Q: A phenylalanine sits on a helix at this site on regulatory protein RecX from Thermaceae. How does the starting minibinder meet it?

RecX target: MNVERWAQALKEEYPRGLLGEREALVSLLVGKGLSHAEAVEVARALEAQGYAHFLPGERPRWFFSSRSLDLKALMRALDQEFPEFVGEGDEEEEALAFLAARLGDREVAREVLEAMRAAGYVERAYSPELARDRLFFRFPEALRLLG

Starting binder: SEAAKELAKAIAKRIKATIRRLWRLMGDAGLENPEDHERAERVLEKLKAQLRRVKYELLSEEELREIERELEGYYEEAEELFEEFEEQIERKRQ

Folding the sequences together gives this model.
């Protein structure tokens, strides 16, 4: 079974992601009948080709995307660029537009935003500047977006 | 200085609105016309560069007025892209 077929199967079975530490993906693949060596190769290929994304934090998980993504590049952009342009309107819609412009696909952008929310990277908190609640992106240091 | 601060705020607000509209339209139109996306990315980079100047440099009112004049060309390019993306989006819905 090739990497793209594995990616589709995992996305269908785990639409909201696979909870667990980094090892959870290999363990899952072994449970599906692969040898440990095969599972390591498939997991590595899934991650290298941008179909499986490990999201560290308090509730770590694997996110399986419907297409190849450079998720770290997207999160880096949200961390560095998005704050300069936020706060004038609906922050969720603004974040969605920001991601969708880079991806060329609004549905994939929604998948990414939902994956980040599930991982706990999205926080709604009071903004004194706006005198209301707004969305903040909080990326854990373990992601190593900048170092 | 107070007049310059208010002008800078108005300039920044218009730049941000233009950027957000480009983002939304690029996402809705998709990547089927890569030349339009490349044009949009170039306009976005110019708009972002001017936004950073307006936000982080201590600019006189005269300098801000010069930025406004320069921005008019970028806004015209953005308007052309709005029309092109809106046509692409409308065709997809039909």
């Amino acid at each position: 079974m090739n990497v793209e077929r594995w990616a589709q199967a995992l996305k269908e079975e785990y639409p909201r992601g696979l909870l667990g530490e980094r090892e959870a993906l290999v363990s899952l693949l072994v449970g599906k009948g692969l040898s440990h060596a095969e599972a390591v190769e498939v997991a590595r290929a899934l991650e290298a080709q941008g179909y499986a994304h490990f999201l560290p934090g308090e509730r770590p998980r694997w996110f399986f995307s419907s297409r190849s993504l450079d998720l770290k590049a997207l999160m880096r952009a949200l961390d560095q660029e998005f704050p300069e342009f936020v706060g004038e309107g609906d922050e969720e819609e603004e974040a969605l537009a920001f991601l969708a412009a880079r991806l060329g696909d609004r549905e994939v952008a929604r998948e990414v935003l939902e994956a980040m929310r599930a991982a706990g990277y999205v926080e709604r908190a009071y903004s004194p500047e706006l005198a209301r609640d707004r969305l903040f992106f909080r990326f854990p240091e373990a992601l190593r977006l900048l170092g | 200085s107070e007049a310059a601060k208010e002008l800078a705020k108005a300039i920044a607000k218009r730049i941000k609105a233009t950027i957000r509209r480009l983002w939304r339209l690029m996402g809705d139109a998709g990547l089927e016309n890569p030349e339009d996306h490349e044009r949009a990315e170039r306009v976005l980079e110019k708009l972002k560069a001017q936004l950073r100047r307006v936000k982080y440099e201590l600019l006189s009112e005269e300098e801000l007025r010069e930025i406004e004049r320069e921005l008019e060309g970028y806004y015209e390019e953005a308007e052309e892209l709005f029309e092109e993306f809106e046509e692409q989006i409308e065709r997809k819905r039909q």

A: That is target F85. Binder I19 and W23 reach it from helix 1, and K48 and L51 from helix 2. The structures are computed, and every effect described rests on a model's assessment of the interface, with nothing measured.

Q: Each step changes the parent, meaning the best binder so far. What does W23R do in helix 1?

A: Predicted binding is greatly reduced. The tryptophan lies against target F85, A97, F98 and A101, whereas the arginine variant has no reliable placement. A flexible, charged side chain is probably a poor substitute for a broad ring on this nonpolar patch.

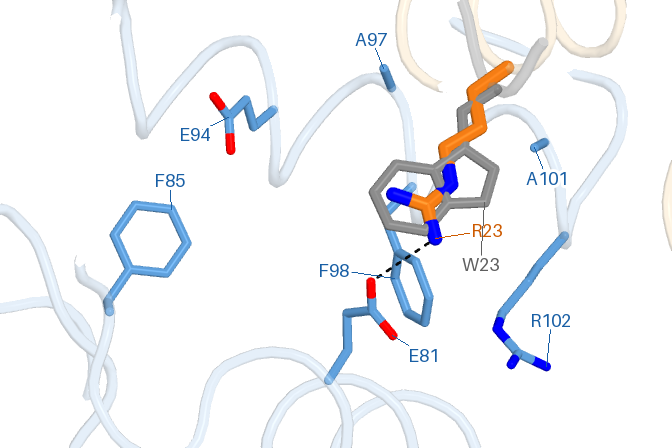
W23R, with the old side chain in gray, the new one in orange, and target residues including F85, A97, F98 and A101 in blue. Throughout, dashed lines are the polar contacts of just the one model drawn; only those that persist from model to model count as bonds in the text.

Q: And W23T with M26Q, a turn further along?

A: Computed binding goes down sharply. In the parent, M26 joins W23 against target A101; with both replaced, the binder's position becomes uncertain. Lost nonpolar coverage is a likely cause, though the two effects cannot be separated.

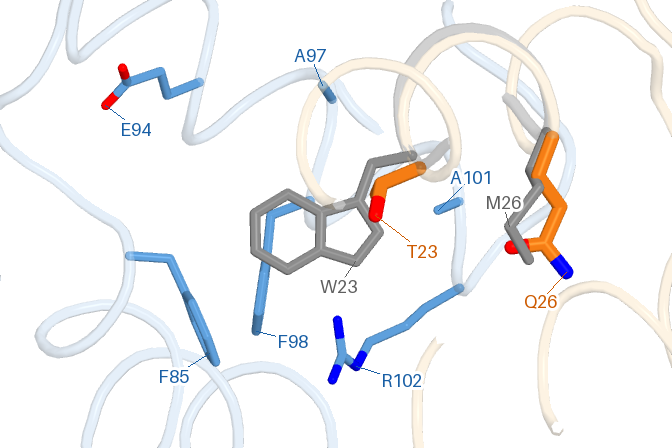
W23T and M26Q laid onto the parent's pose, near target F85, F98 and A101.

Q: What about L31P, in the loop between the helices?

A: It is predicted to be strongly deleterious. The leucine rests on target G104, and no convincing complex emerges with proline. Proline may both remove that packing and restrict the loop's backbone.

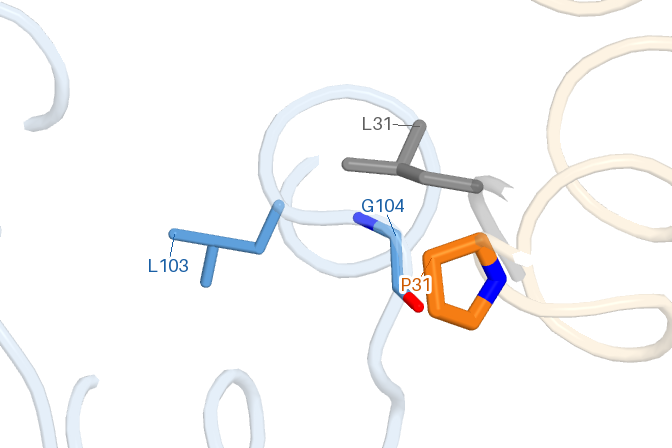
L31P beside target L103 and G104.

Q: How do R24S in helix 1 and K48L in helix 2 fare?

A: Predicted affinity is much lower, with no dependable pose. R24 only grazes target A97, while K48 lies on target F85 and forms a salt bridge with target E81, despite the positive target R102 nearby. Losing that bridge may matter, but either change could be responsible.

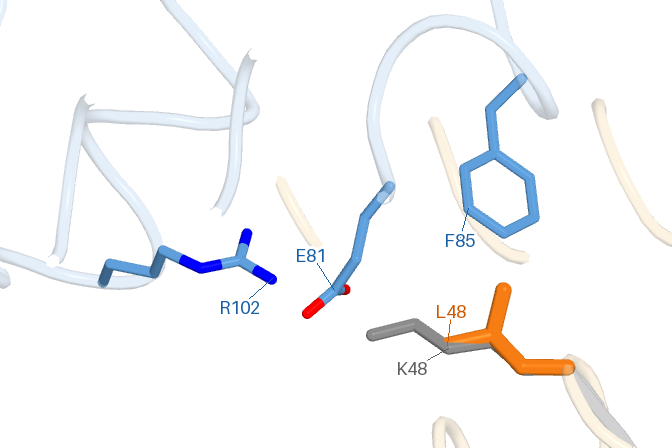
K48L superimposed on the parent's pose, with target E81, F85 and R102.

Q: What happens with R52K in helix 2?

A: Predicted binding is essentially unchanged, and the parent stays. Arginine forms a salt bridge with target E84, while lysine finds no lasting partner, so that bridge appears dispensable.

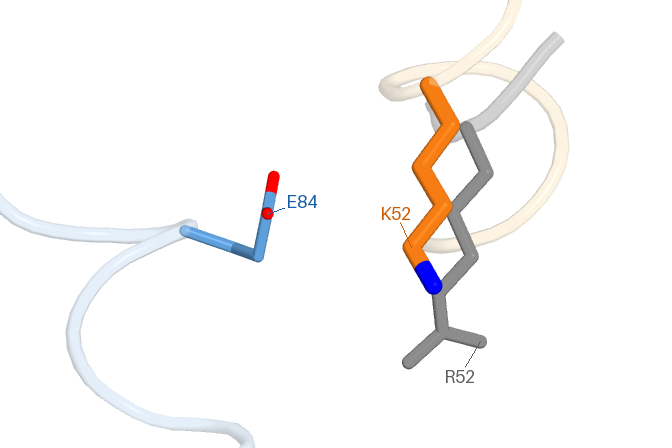
R52K near target E84.

Q: And H37R with Y56K, both in helix 2?

A: Predicted binding is greatly improved, making this the new parent. Histidine only brushes target A101, but the longer arginine hydrogen-bonds to its backbone. Binder G27 also gains a backbone-to-backbone hydrogen bond with target D105. Y56 skims target E84, and K56 has no stable contact. The new bonds may secure this end of the binder, though neither change can be credited alone.

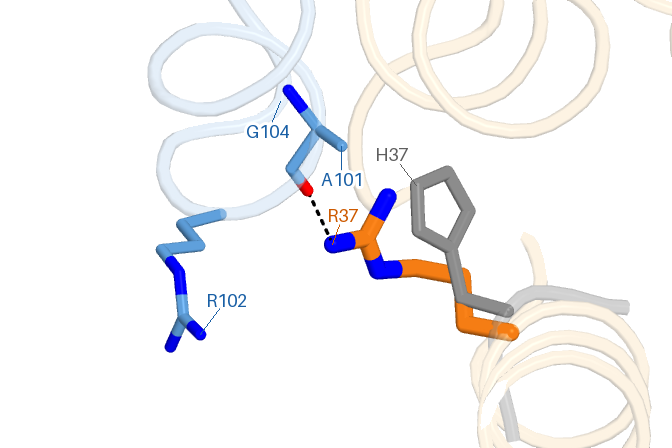
H37R with target A101, R102 and G104.

Q: On that parent, what do G27Q and K48N do?

A: The pair is predicted to be very harmful, leaving the docking unresolved. G27, in helix 1, lies close enough to bond with the backbone of target D105, so glutamine may not fit. Asparagine may also lose K48's packing against target F85.

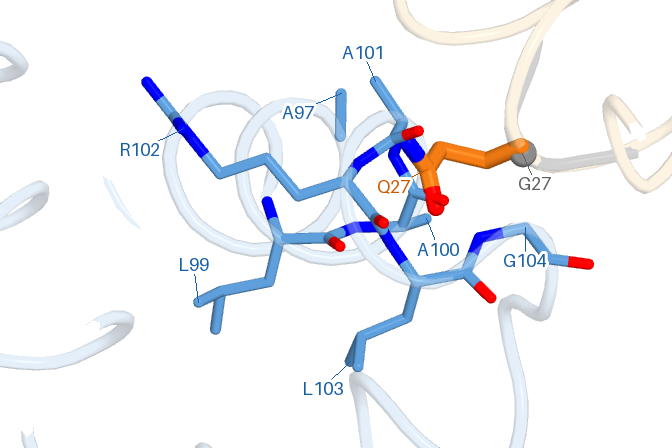
G27Q overlaid on the parent's pose, among target A100, A101 and G104.

Q: What about D28Q in helix 1, together with K48R?

A: Computed binding goes down. D28 has only a glancing contact with target R106 in this parent, and glutamine makes no persistent contact. R48, like the lysine, lies against target F85 near the positive target R102. Lost attraction or added repulsion is possible, but the contacts do not settle it.

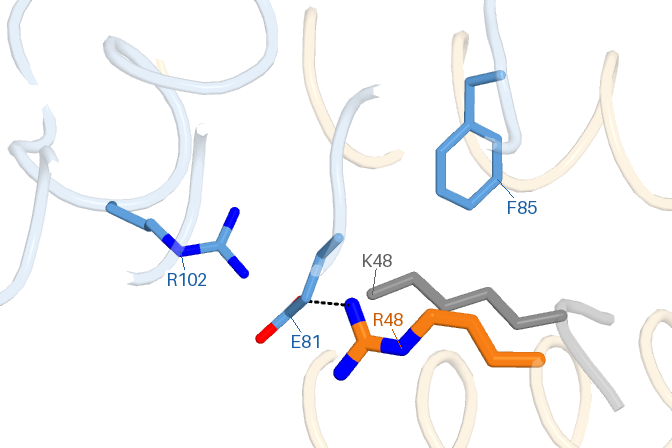
K48R beside target E81, F85 and R102.

Q: And G27I with L31P?

A: Predicted affinity is far lower. The parent's G27 bond to target D105 and L31 contact with target G104 give way to an uncertain pose. Proline was already damaging alone in the starting binder, so this says little about isoleucine.

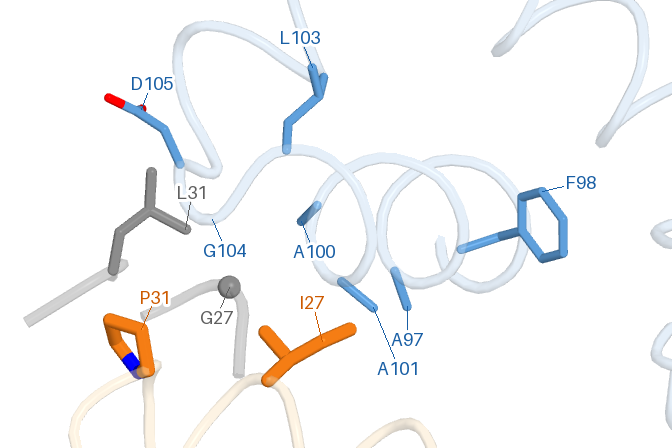
G27I and L31P near target A101, G104 and D105.

Q: What if those positions take G27R and L31H?

A: Predicted binding is again severely reduced, and the binder cannot be placed with confidence. Arginine may crowd the approach to target D105, while the more polar histidine may replace leucine poorly against target G104.

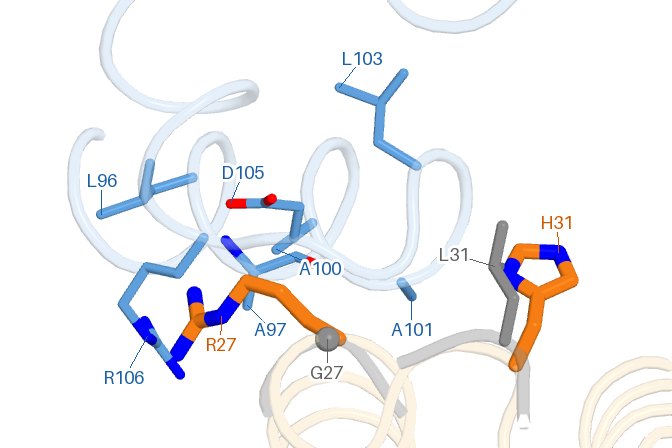
G27R and L31H laid onto the parent's pose, with target A100, A101, L103 and D105.

Q: What does R20V do in helix 1?

A: It is predicted to be beneficial and is carried forward. Arginine both packs against target E94 and forms a salt bridge with it; valine keeps just the packing. A compact side chain may cost less to hold in place, though the contacts alone do not explain the gain.

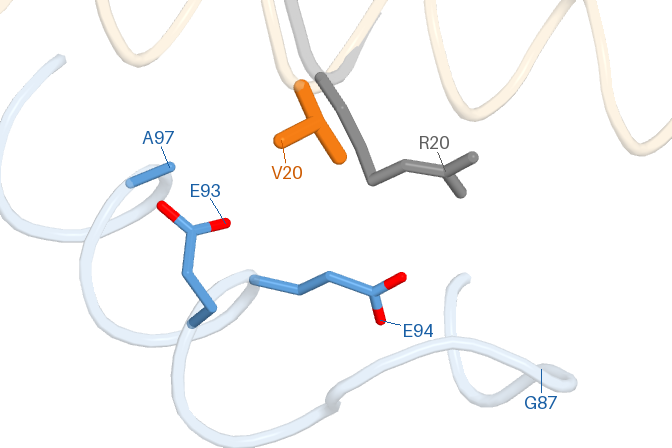
R20V with target G87, E93, E94 and A97.

Q: How about R37F with R52E?

A: Computed binding goes down steeply. Phenylalanine cannot make arginine's hydrogen bond to target A101 and only skims target A101 and G104. At binder position 52, packing and a salt bridge with target E84 give way to neighboring negative charges. That repulsion plausibly contributes, but this step does not isolate it.

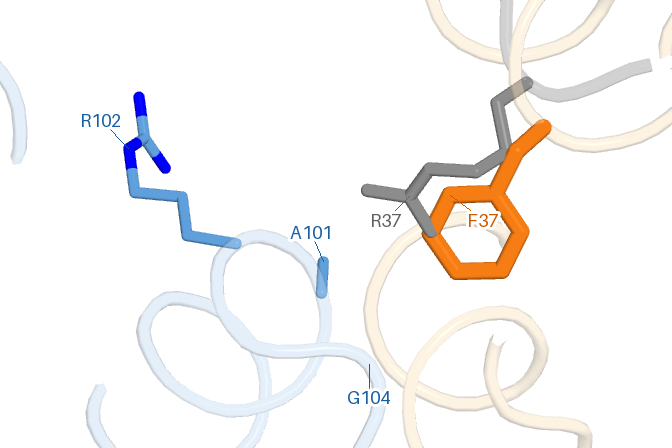
R37F near target A101, R102 and G104.

Q: And G27L by itself?

A: It is predicted to be highly deleterious. Glycine bonds to the backbone of target D105, whereas leucine leaves no trustworthy bound arrangement. This suggests there is too little room for a bulky side chain, consistent with the glutamine, isoleucine and arginine variants.

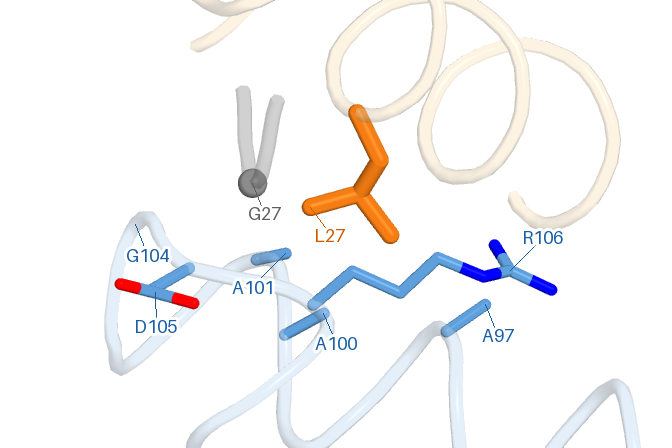
G27L among target A100, A101, G104 and D105.

Q: What comes of R37H, which restores the starting residue?

A: The change is predicted to be roughly neutral, and the parent keeps arginine. Histidine loses the hydrogen bond to target A101, and G27 loses its bond to target D105. Meanwhile binder K16 gains packing and a salt bridge with target E88, which may compensate. Neither hydrogen bond looks essential here, so the earlier gain cannot simply be assigned to R37.

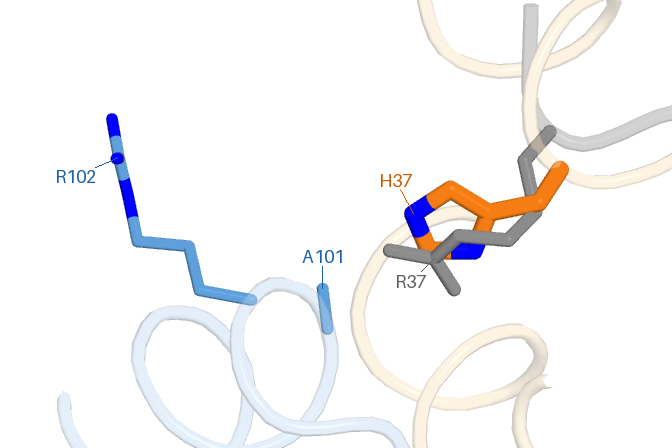
R37H beside target A101 and R102.

Q: What about W23V?

A: Predicted affinity is much lower, with no settled pose. Valine is nonpolar but probably too small to span target F85, A97, F98 and A101 as tryptophan does. Alongside the arginine and threonine variants, this suggests the patch needs both breadth and nonpolar character.

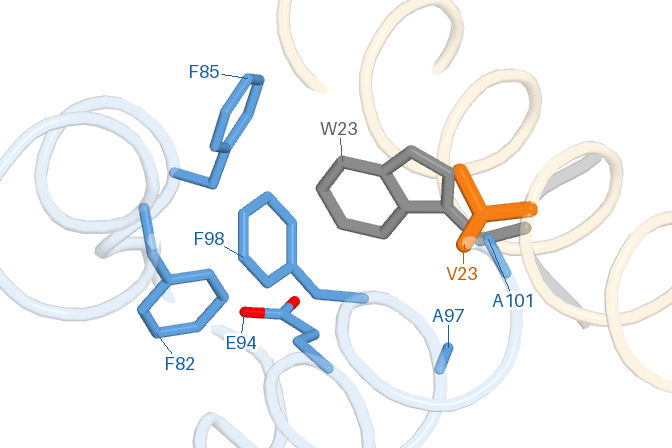
W23V superimposed on the parent's pose, with target F85, A97, F98 and A101.

Q: And D28Y?

A: It is predicted to be harmless, without a clear gain, so D28 stays. In this parent the aspartate forms a salt bridge with target R106. Tyrosine instead hydrogen-bonds to that arginine and lies against it, apparently an even trade.

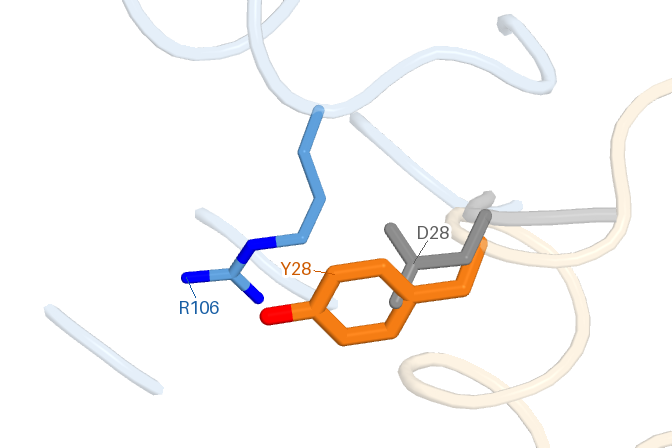
D28Y next to target R106.

Q: What do I19F in helix 1 and L51E in helix 2 do?

A: Predicted binding is greatly reduced. Both original side chains press against target F85, and neither replacement holds a target contact, although binder K16 gains a hydrogen bond to the backbone of target V86. Phenylalanine may be the wrong shape, and glutamate too polar beside an aromatic ring; their separate shares are unknown.

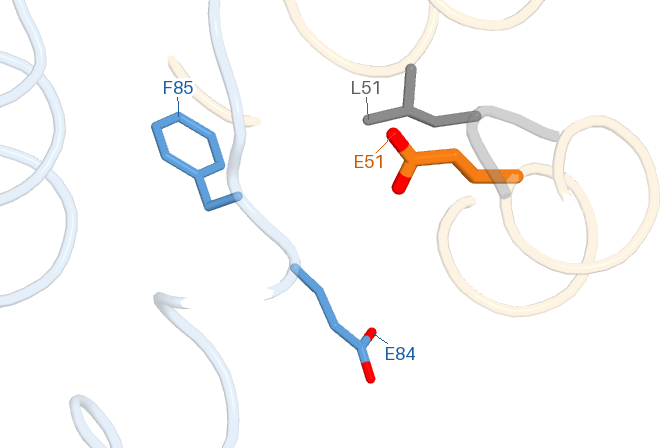
L51E near target E84 and F85.

Q: Which design stands as the best, then?

A: The one carrying R20V, H37R and Y56K, whose predicted binding is greatly improved over the start.

Final binder: SEAAKELAKAIAKRIKATIVRLWRLMGDAGLENPEDRERAERVLEKLKAQLRRVKKELLSEEELREIERELEGYYEEAEELFEEFEEQIERKRQ

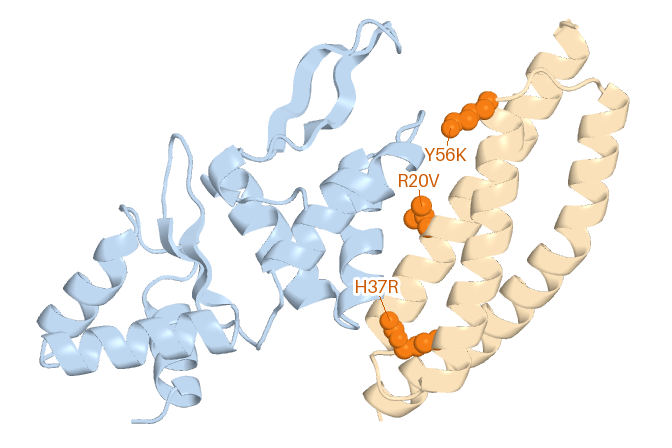
The whole final complex, with the target in pale blue, the binder in pale orange, and side chains that differ from the start as orange spheres.

Q: What does this target want from a binder?

A: The predictions most clearly favor a broad aromatic W23 over target F85, A97, F98 and A101, a tiny G27 beside target D105, and leucine over proline at loop position 31 against target G104. They also favor keeping the aliphatic I19 and L51 and the long K48 around target F85, though that evidence comes from paired changes.

Around this core, they prefer valine to arginine at binder position 20, against target E94, and favor R37 and K56 as a pair, although histidine at 37 does about as well once V20 is present. Some salt bridges look negotiable, since binder position 28 accepts tyrosine and 52 accepts lysine. The predictions argue against small or charged residues at 23, bulk at 27 and proline at 31, and, less certainly, against negative charge at 51 or 52, next to target F85 and E84.